Designing a minibinder for a CheY-like protein from Parvularcula

This site on a CheY-like chemotaxis protein from Parvularcula mixes acidic side chains with nonpolar ones. A binder must cover the greasy surface without stranding the nearby charges, which lose contact with water as the proteins meet. The structures here are computed, and every change in binding reflects a prediction rather than a measurement.

Target sequence: MNPLAYFASNDSGFPAFGSSADEPADLTALRGKRVLLVEDEALVAMELELAIENVGAEVIGPASTLARAEEATRAERIDAAILDINLNGQDVFPVADYLVARGIPFVFQTGHGQRRDLVERYPDVPICKKPQPSSAVLQALGEVVRRRSQPS

Starting binder, 76 residues: MSVKEVVEEAMKEAEDYAEQFLYADNSIIRMYIRHYLRKGLKKYGVKVSEEEFDRLSEELFEAFLEKLEEIRRRRQ

Predicted structure:
């Protein structure tokens, strides 16, 4: 199936664009953004990639390890990020610290029992508890992106 | 960029997670592979027919299975 050869085809497994009359402003804020995705579980990464593309954003990655995520932060311009806390037993904190230093908005995804250190270390970063729908993760990301891009 | 180069890049991206598919159903692997093929074609603006997409998807799937066998051999 090739959506590029069949414009107007609705064969992606997601609703066609333009079918939502009340698309949240948070998701609209992600259009055209370059989103770093750090996720070590392949199918979760794919699911989030599809969701990111569906709202009109570009995916940087996905990065399955801390090392690959760090490479991406240096090789690519990044507008926003979604970070899984645990990457095959490694903490994502070096990447999170890099993003904070650059003023790049991001959200965490976390499993059970991992929240205490995040709240203390990153008090202003949203934390999405797994399992959670991809749309909810994107809404949280869009909210922080929108706050950073509003004129002051 | 040629179709062949797009397929090669798609394979390289998909391989990053290959170990997680050692025991996955073929249908799940095919869904995963088609995602990366579609991503690569879109990234480089390469257009192919639906029939050609399906053929390339199966070629990529077969290459991915060979990678899985390679990983299995290393693990014994």
């Amino acid at each position: 199936m090739n959506p590029l050869a069949y414009f107007a085809s609705n064969d992606s497994g997601f609703p066609a664009f333009g079918s939502s009359a009340d698309e949240p402003a948070d998701l609209t804020a992600l259009r055209g953004k370059r989103v770093l995705l750090v996720e070590d579980e392949a199918l979760v990464a794919m699911e989030l990639e599809l969701a990111i593309e569906n709202v009109g954003a570009e995916v940087i990655g996905p990065a399955s390890t801390l090392a690959r995520a760090e490479e991406a932060t240096r090789a690519e311009r990044i507008d926003a990020a979604i970070l899984d806390i645990n990457l095959n037993g490694q903490d994502v904190f070096p990447v999170a610290d890099y993003l904070v230093a650059r003023g790049i908005p991001f959200v965490f995804q976390t499993g059970h029992g991992q929240r205490r250190d995040l709240v203390e270390r990153y008090p202003d970063v949203p934390i999405c508890k797994k399992p959670q729908p991809s749309s909810a993760v994107l809404q949280a990301l869009g909210e922080v992106v929108r706050r950073r891009s509003q004129p002051s | 960029m040629s179709v062949k180069e797009v397929v090669e890049e798609a394979m390289k991206e998909a391989e990053d997670y290959a170990e997680q598919f050692l025991y996955a159903d073929n249908s799940i692997i095919r869904m995963y592979i088609r995602h990366y093929l579609r991503k690569g074609l879109k990234k480089y603006g390469v257009k192919v027919s639906e029939e050609e997409f399906d053929r390339l998807s199966e070629e990529l799937f077969e290459a991915f299975l060979e990678k899985l066998e390679e990983i299995r051999r290393r693990r014994q």

The binder's first helix sets Tyr17, Gln20 and Phe21 against the target around Asp40 to Ala42, while its second lies along target Met46, Glu49 and Leu50. All mutations are in the binder, and each variant is compared with its parent, the best design so far.

The first variant is Ile28Gln/His35Trp. Ile28 grazes target Leu43, while His35 rests on Met46, Glu49 and Leu50 and hydrogen-bonds to Glu49. The pair likely disfavors complex formation strongly. No reliable pose emerges; tryptophan may be too bulky here, but either mutation could be responsible.

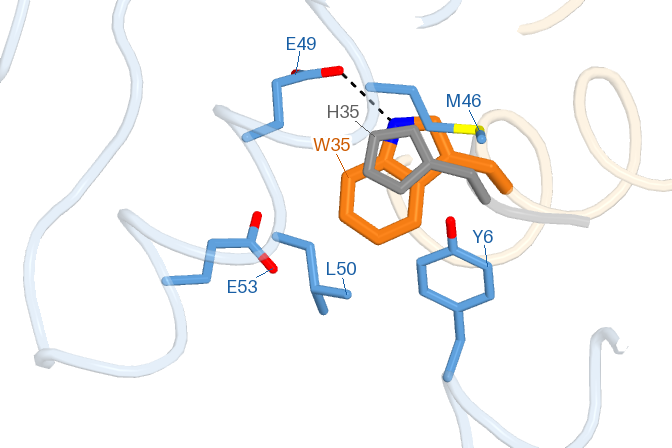
His35Trp near target Met46, Glu49 and Leu50, with the old side chain gray, the new one orange and target residues blue. In every panel, a dashed line is a polar contact in that particular model; some don't hold up in repeat predictions, and the text doesn't count them.

In Glu13Met/Tyr32Trp, Glu13 has no steady contact and Tyr32 only brushes target Ala42 and Met46. This variant is predicted to bind more tightly and becomes the parent. Trp32 packs against both residues, and Met13 just reaches target Gly61 and Pro62. Both plausibly bury more nonpolar surface.

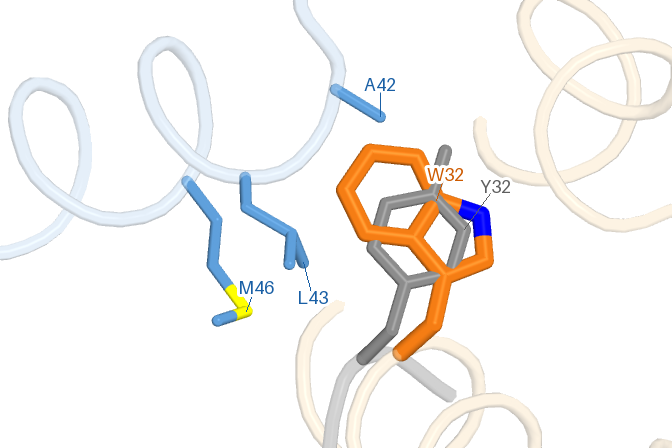
Tyr32Trp beside target Ala42, Leu43 and Met46.

Glu9Lys/Lys39Met changes a residue with no lasting contact and one that forms a salt bridge with target Glu49. Predicted affinity increases, and both mutations carry forward. Lys9 stays unengaged, Met39 packs on target Glu53, and binder Lys42 now pairs with Glu53, perhaps compensating for the lost bridge.

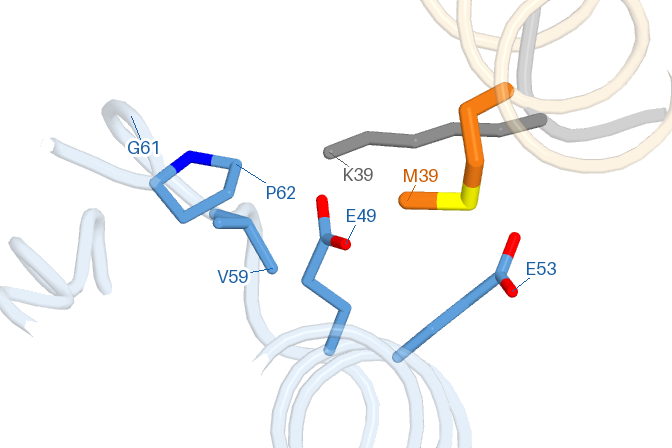
Lys39Met near target Glu49 and Glu53.

Next comes Phe21Leu/Lys43Ser, where Phe21 lies on target Ala42 and Lys43 skims Glu58. Against the parent, this is predicted to be a far poorer binder. The complex has no trustworthy pose. Phe21 has the firmer contact, so losing its ring is the likelier cause.

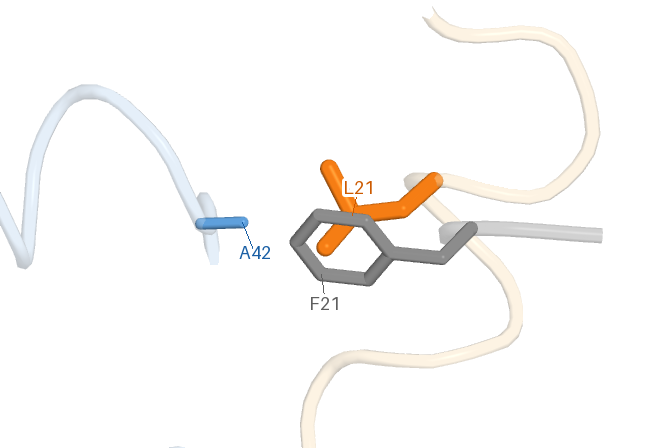
Phe21Leu beside target Ala42.

Consider Lys12Glu/Glu19Asp, at two positions without steady target contacts. It tends to leave predicted binding alone, and the parent stays. Neither new residue engages the target, which probably explains why even a charge reversal is tolerated.

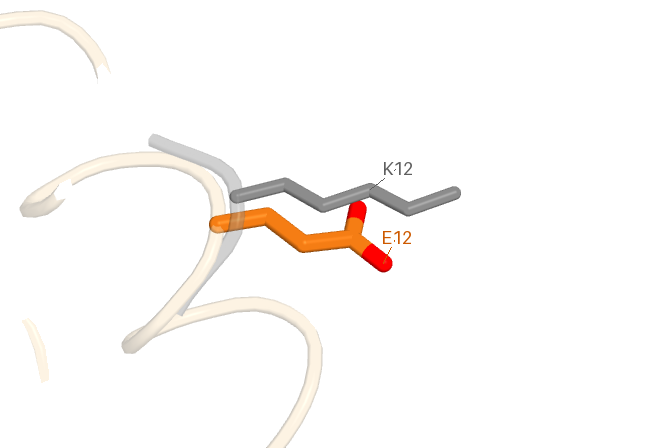
Lys12Glu, with no target residue close enough to draw.

Tyr17Leu/Tyr36Phe replaces two tyrosines. Tyr17 hydrogen-bonds to the backbone of target Glu39 and packs on Asp40, Glu41, Ala42, Ala45, Pro62 and Ser64; Tyr36 hydrogen-bonds to Glu49 and leans on it and Pro62. The change is likely a major setback. No dependable pose is found, perhaps because both hydroxyls and a well-packed ring disappear together.

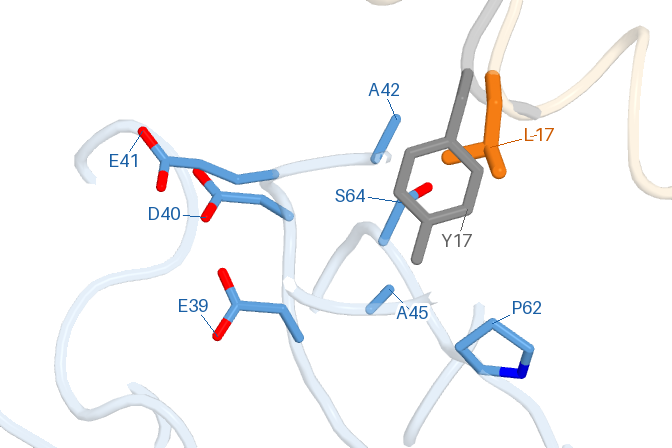
Tyr17Leu laid onto the parent's pose, near target Glu39 to Ala42 and Pro62.

Asp16Asn/Tyr36Phe alters Asp16, which forms a salt bridge with target Arg68, and Tyr36, the partner of Glu49. It likely disfavors the complex heavily. Asn16 still packs on and hydrogen-bonds to Arg68, but without a charge, and Phe36 keeps only Pro62. Two charged target residues thus seem less well satisfied.

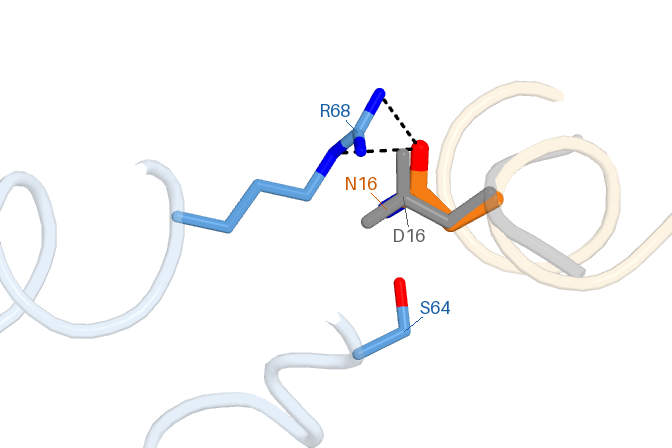
Asp16Asn beside target Ser64 and Arg68.

Tyr36Phe/Lys42Gly changes the same tyrosine along with Lys42, which packs and pairs with target Glu53. The variant is expected to bind far less tightly. Phe36 touches only Pro62 and Gly42 has no steady contact, although Met39 gains packing on Glu49. Every Phe36 variant so far does badly, suggesting that Glu49 needs a polar partner here, though none isolates the mutation.

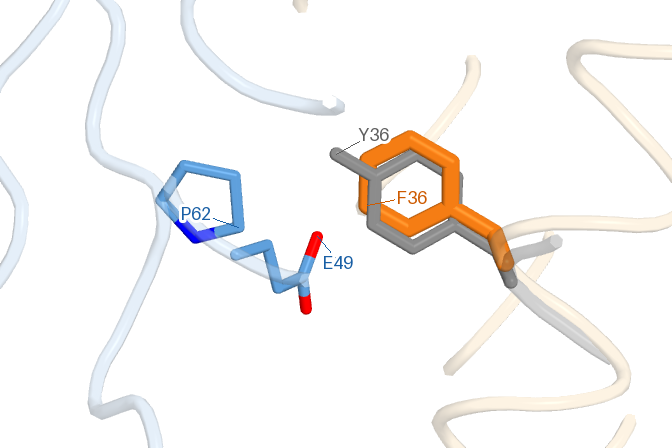
Tyr36Phe beside target Glu49 and Pro62.

In Met13Asn/Tyr17Ser, Met13 starts out packed on target Pro62, with Tyr17 in its broad set of contacts. Modelled affinity falls steeply. Asn13 hydrogen-bonds to target Arg68 and Trp32 gains Leu43, but Ser17 hardly reaches Ala42, and Tyr36 lets go of Glu49. Serine is probably too small to replace the ring.

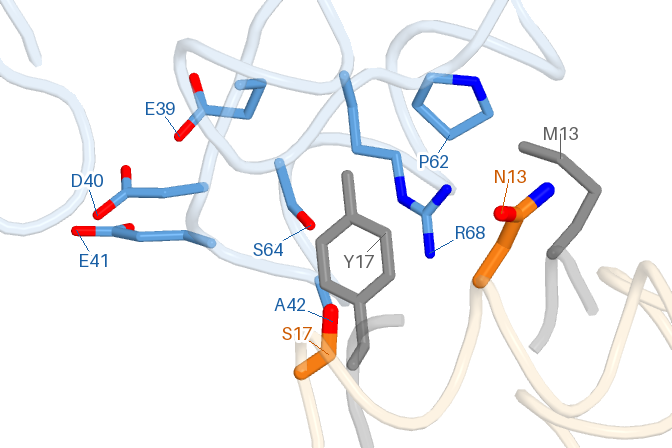
Tyr17Ser and Met13Asn near target Glu39 to Ala42, Pro62 and Arg68.

Tyr17Phe/Met39Asn removes the hydroxyl that bonds to target Glu39 and the methionine resting on Glu53. It is predicted to leave a much poorer binder. Phe17 keeps the packing but loses the hydrogen bond; Asn39 bonds to Glu53, while the Lys42 salt bridge vanishes. Either loss could matter.

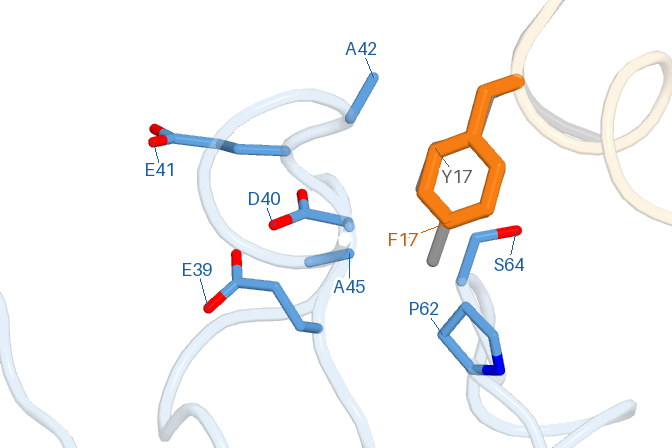
Tyr17Phe near target Glu39 to Ala42, Pro62 and Ser64.

Take Met13Leu/Trp32Asn, where Met13 covers target Pro62 and Trp32 covers Ala42 and Met46. This pair tends to worsen predicted binding severely. It yields no credible pose. Trading a large ring for a small amide is the more drastic change and the likelier cause.

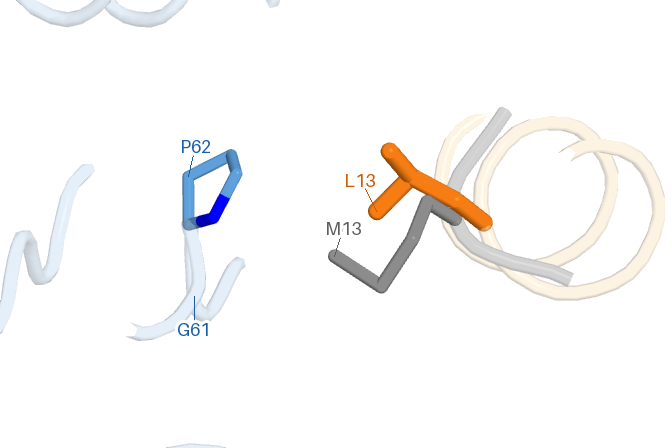
Met13Leu laid onto the parent's pose, beside target Gly61 and Pro62.

His35Phe/Tyr36Arg replaces two residues that hydrogen-bond to target Glu49, with His35 also lying across Met46 and Leu50. It is likely a large improvement and becomes the parent. Phe35 keeps the histidine's packing, and Arg36 forms a salt bridge with Glu49. Binder Met31 gains target Leu4, while Tyr17 loses Ala45. The pair appears to divide the work, a nonpolar ring covering the greasy patch and a positive charge meeting the acid.

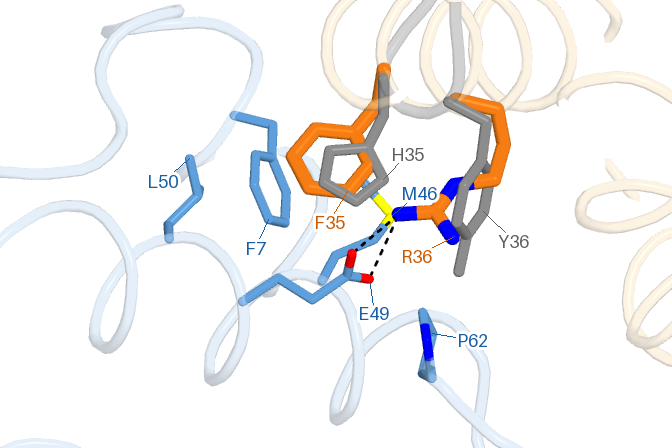
His35Phe and Tyr36Arg near target Met46, Glu49 and Leu50, with the old binder laid onto the new pose.

In Ile28Glu/Trp32Glu, Ile28 has no stable contact and Trp32 sits on target Ala42 and Met46. The pair likely disfavors binding sharply. Glu28 stays unengaged and Glu32 only grazes those residues; Tyr17 regains Ala45, but Met31 loses Leu4. Carboxylates probably suit neither the nonpolar patch nor its acidic surroundings.

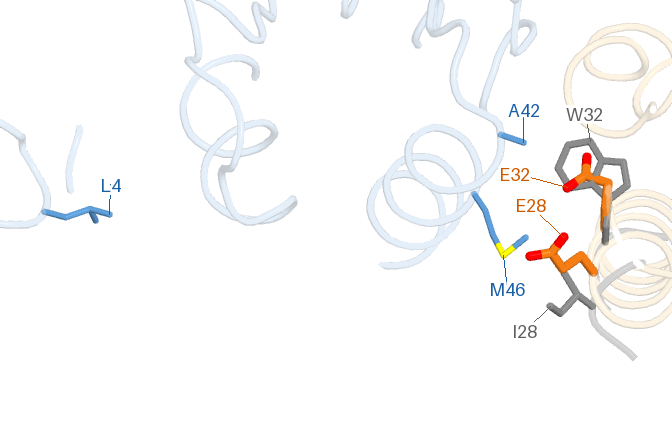
Trp32Glu and Ile28Glu near target Leu4, Ala42 and Met46.

Tyr17Gln/Arg38Val changes the tyrosine that bonds to target Glu39 and an arginine that brushes Asp11. The variant is predicted to bind less tightly. The pose shifts: Gln17 bonds to the Asp40 backbone and packs only on Ala42, while Val38 meets Pro3 and Leu4. Phe21 and Trp32 pick up Leu43, and Met31 leaves Leu4. The gains apparently cannot replace the tyrosine's contacts.

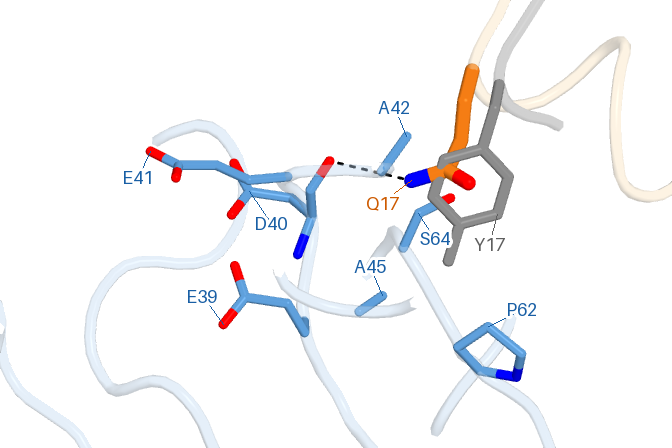
Tyr17Gln near target Glu39 to Ala42, Pro62 and Ser64.

For Met31Pro/Lys43Phe, Met31 packs on target Leu4 and Met46, and Lys43 lightly touches Glu58, Val59 and Glu76. Computed affinity roughly matches the parent's, so the parent stays. Pro31 has no steady contact, while Phe43 packs on Glu58, Ile60 and Glu76. A loss and a gain may cancel, or neither may matter much.

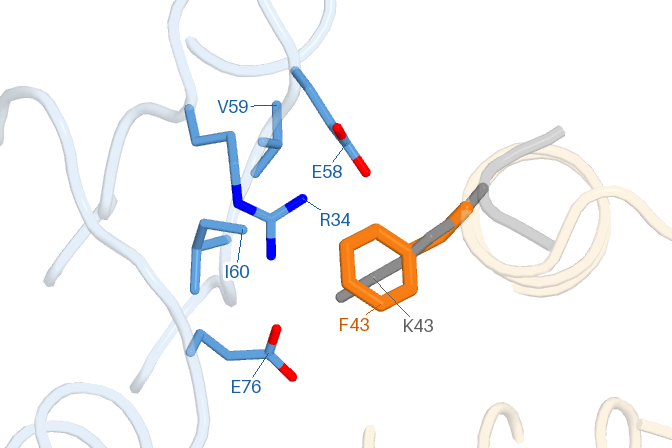
Lys43Phe near target Glu58, Ile60 and Glu76.

Met31Phe/Trp32Tyr alters two neighbors that share target Met46 and also touch Leu4 and Ala42, respectively. Against the parent, it is predicted to be a far poorer binder. Yet Phe31 keeps its partners and adds target Phe7, and Tyr32 still packs on Ala42 and Met46. The contacts do not explain the drop.

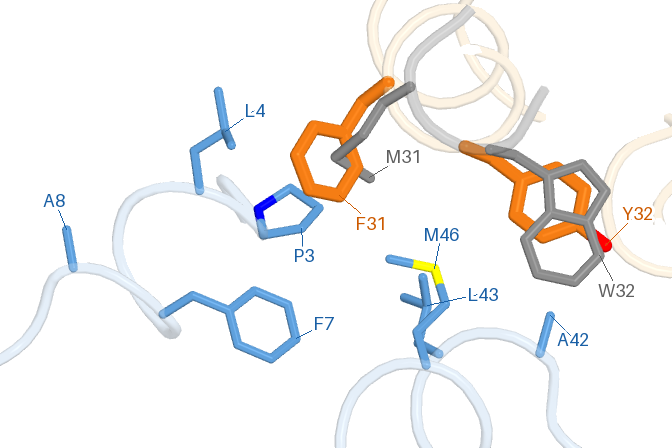
Met31Phe and Trp32Tyr near target Leu4, Phe7, Ala42 and Met46.

Consider Asp16Phe/Arg36Ile, which replaces the residues paired with target Arg68 and Glu49. It tends to worsen predicted binding greatly. Phe16 merely packs on Arg68, and Ile36 makes no lasting contact. Tyr17 loses Pro62, and Trp32 trades Met46 for Leu43. Removing both salt bridges is the likely cause.

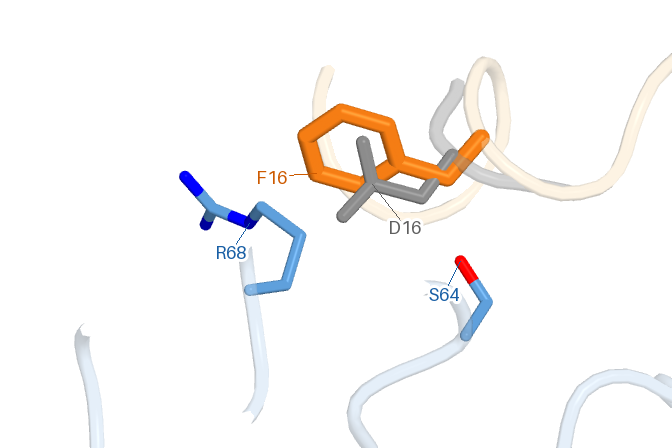
Asp16Phe beside target Ser64 and Arg68.

The best design overall is therefore the His35Phe/Tyr36Arg variant, which also carries Glu13Met/Tyr32Trp and Glu9Lys/Lys39Met. It is predicted to bind far better than the starting design, with a confidently modelled interface.

Final binder: MSVKEVVEKAMKMAEDYAEQFLYADNSIIRMWIRFRLRMGLKKYGVKVSEEEFDRLSEELFEAFLEKLEEIRRRRQ

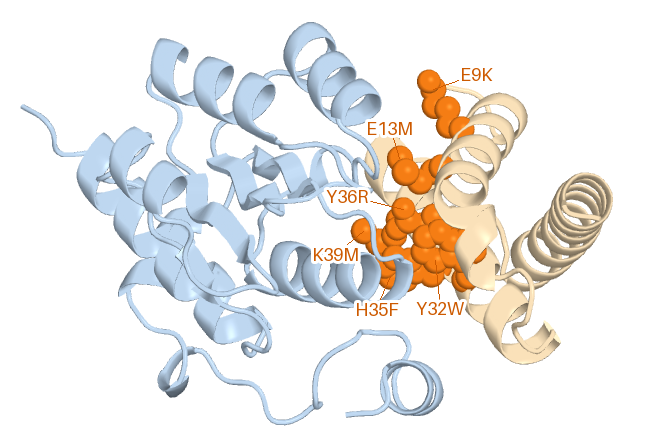
The final complex, with the target pale blue, the binder pale orange and side chains that differ from the start as orange spheres.

Because mutations come in pairs, the lessons for single positions are inferences. On the binder's first helix, the predictions favor Tyr17, whose ring packs broadly while its hydroxyl bonds to the target backbone, and an acid at position 16 facing target Arg68. Met13 on Pro62, Phe21 on Ala42, and Gln20 bonding to the Asp40 and Ala42 backbone complete that side.

On the second helix, they favor tryptophan at 32 and phenylalanine at 35 over the nonpolar patch around target Met46, arginine at 36 for Glu49, and Met39 with Lys42 at Glu53. Binder positions 12 and 19 look tolerant. The predictions argue against replacing Tyr17, shrinking the rings at 21 or 32, placing acids by the nonpolar patch, and leaving target Glu49, Glu53 or Arg68 without a complementary partner.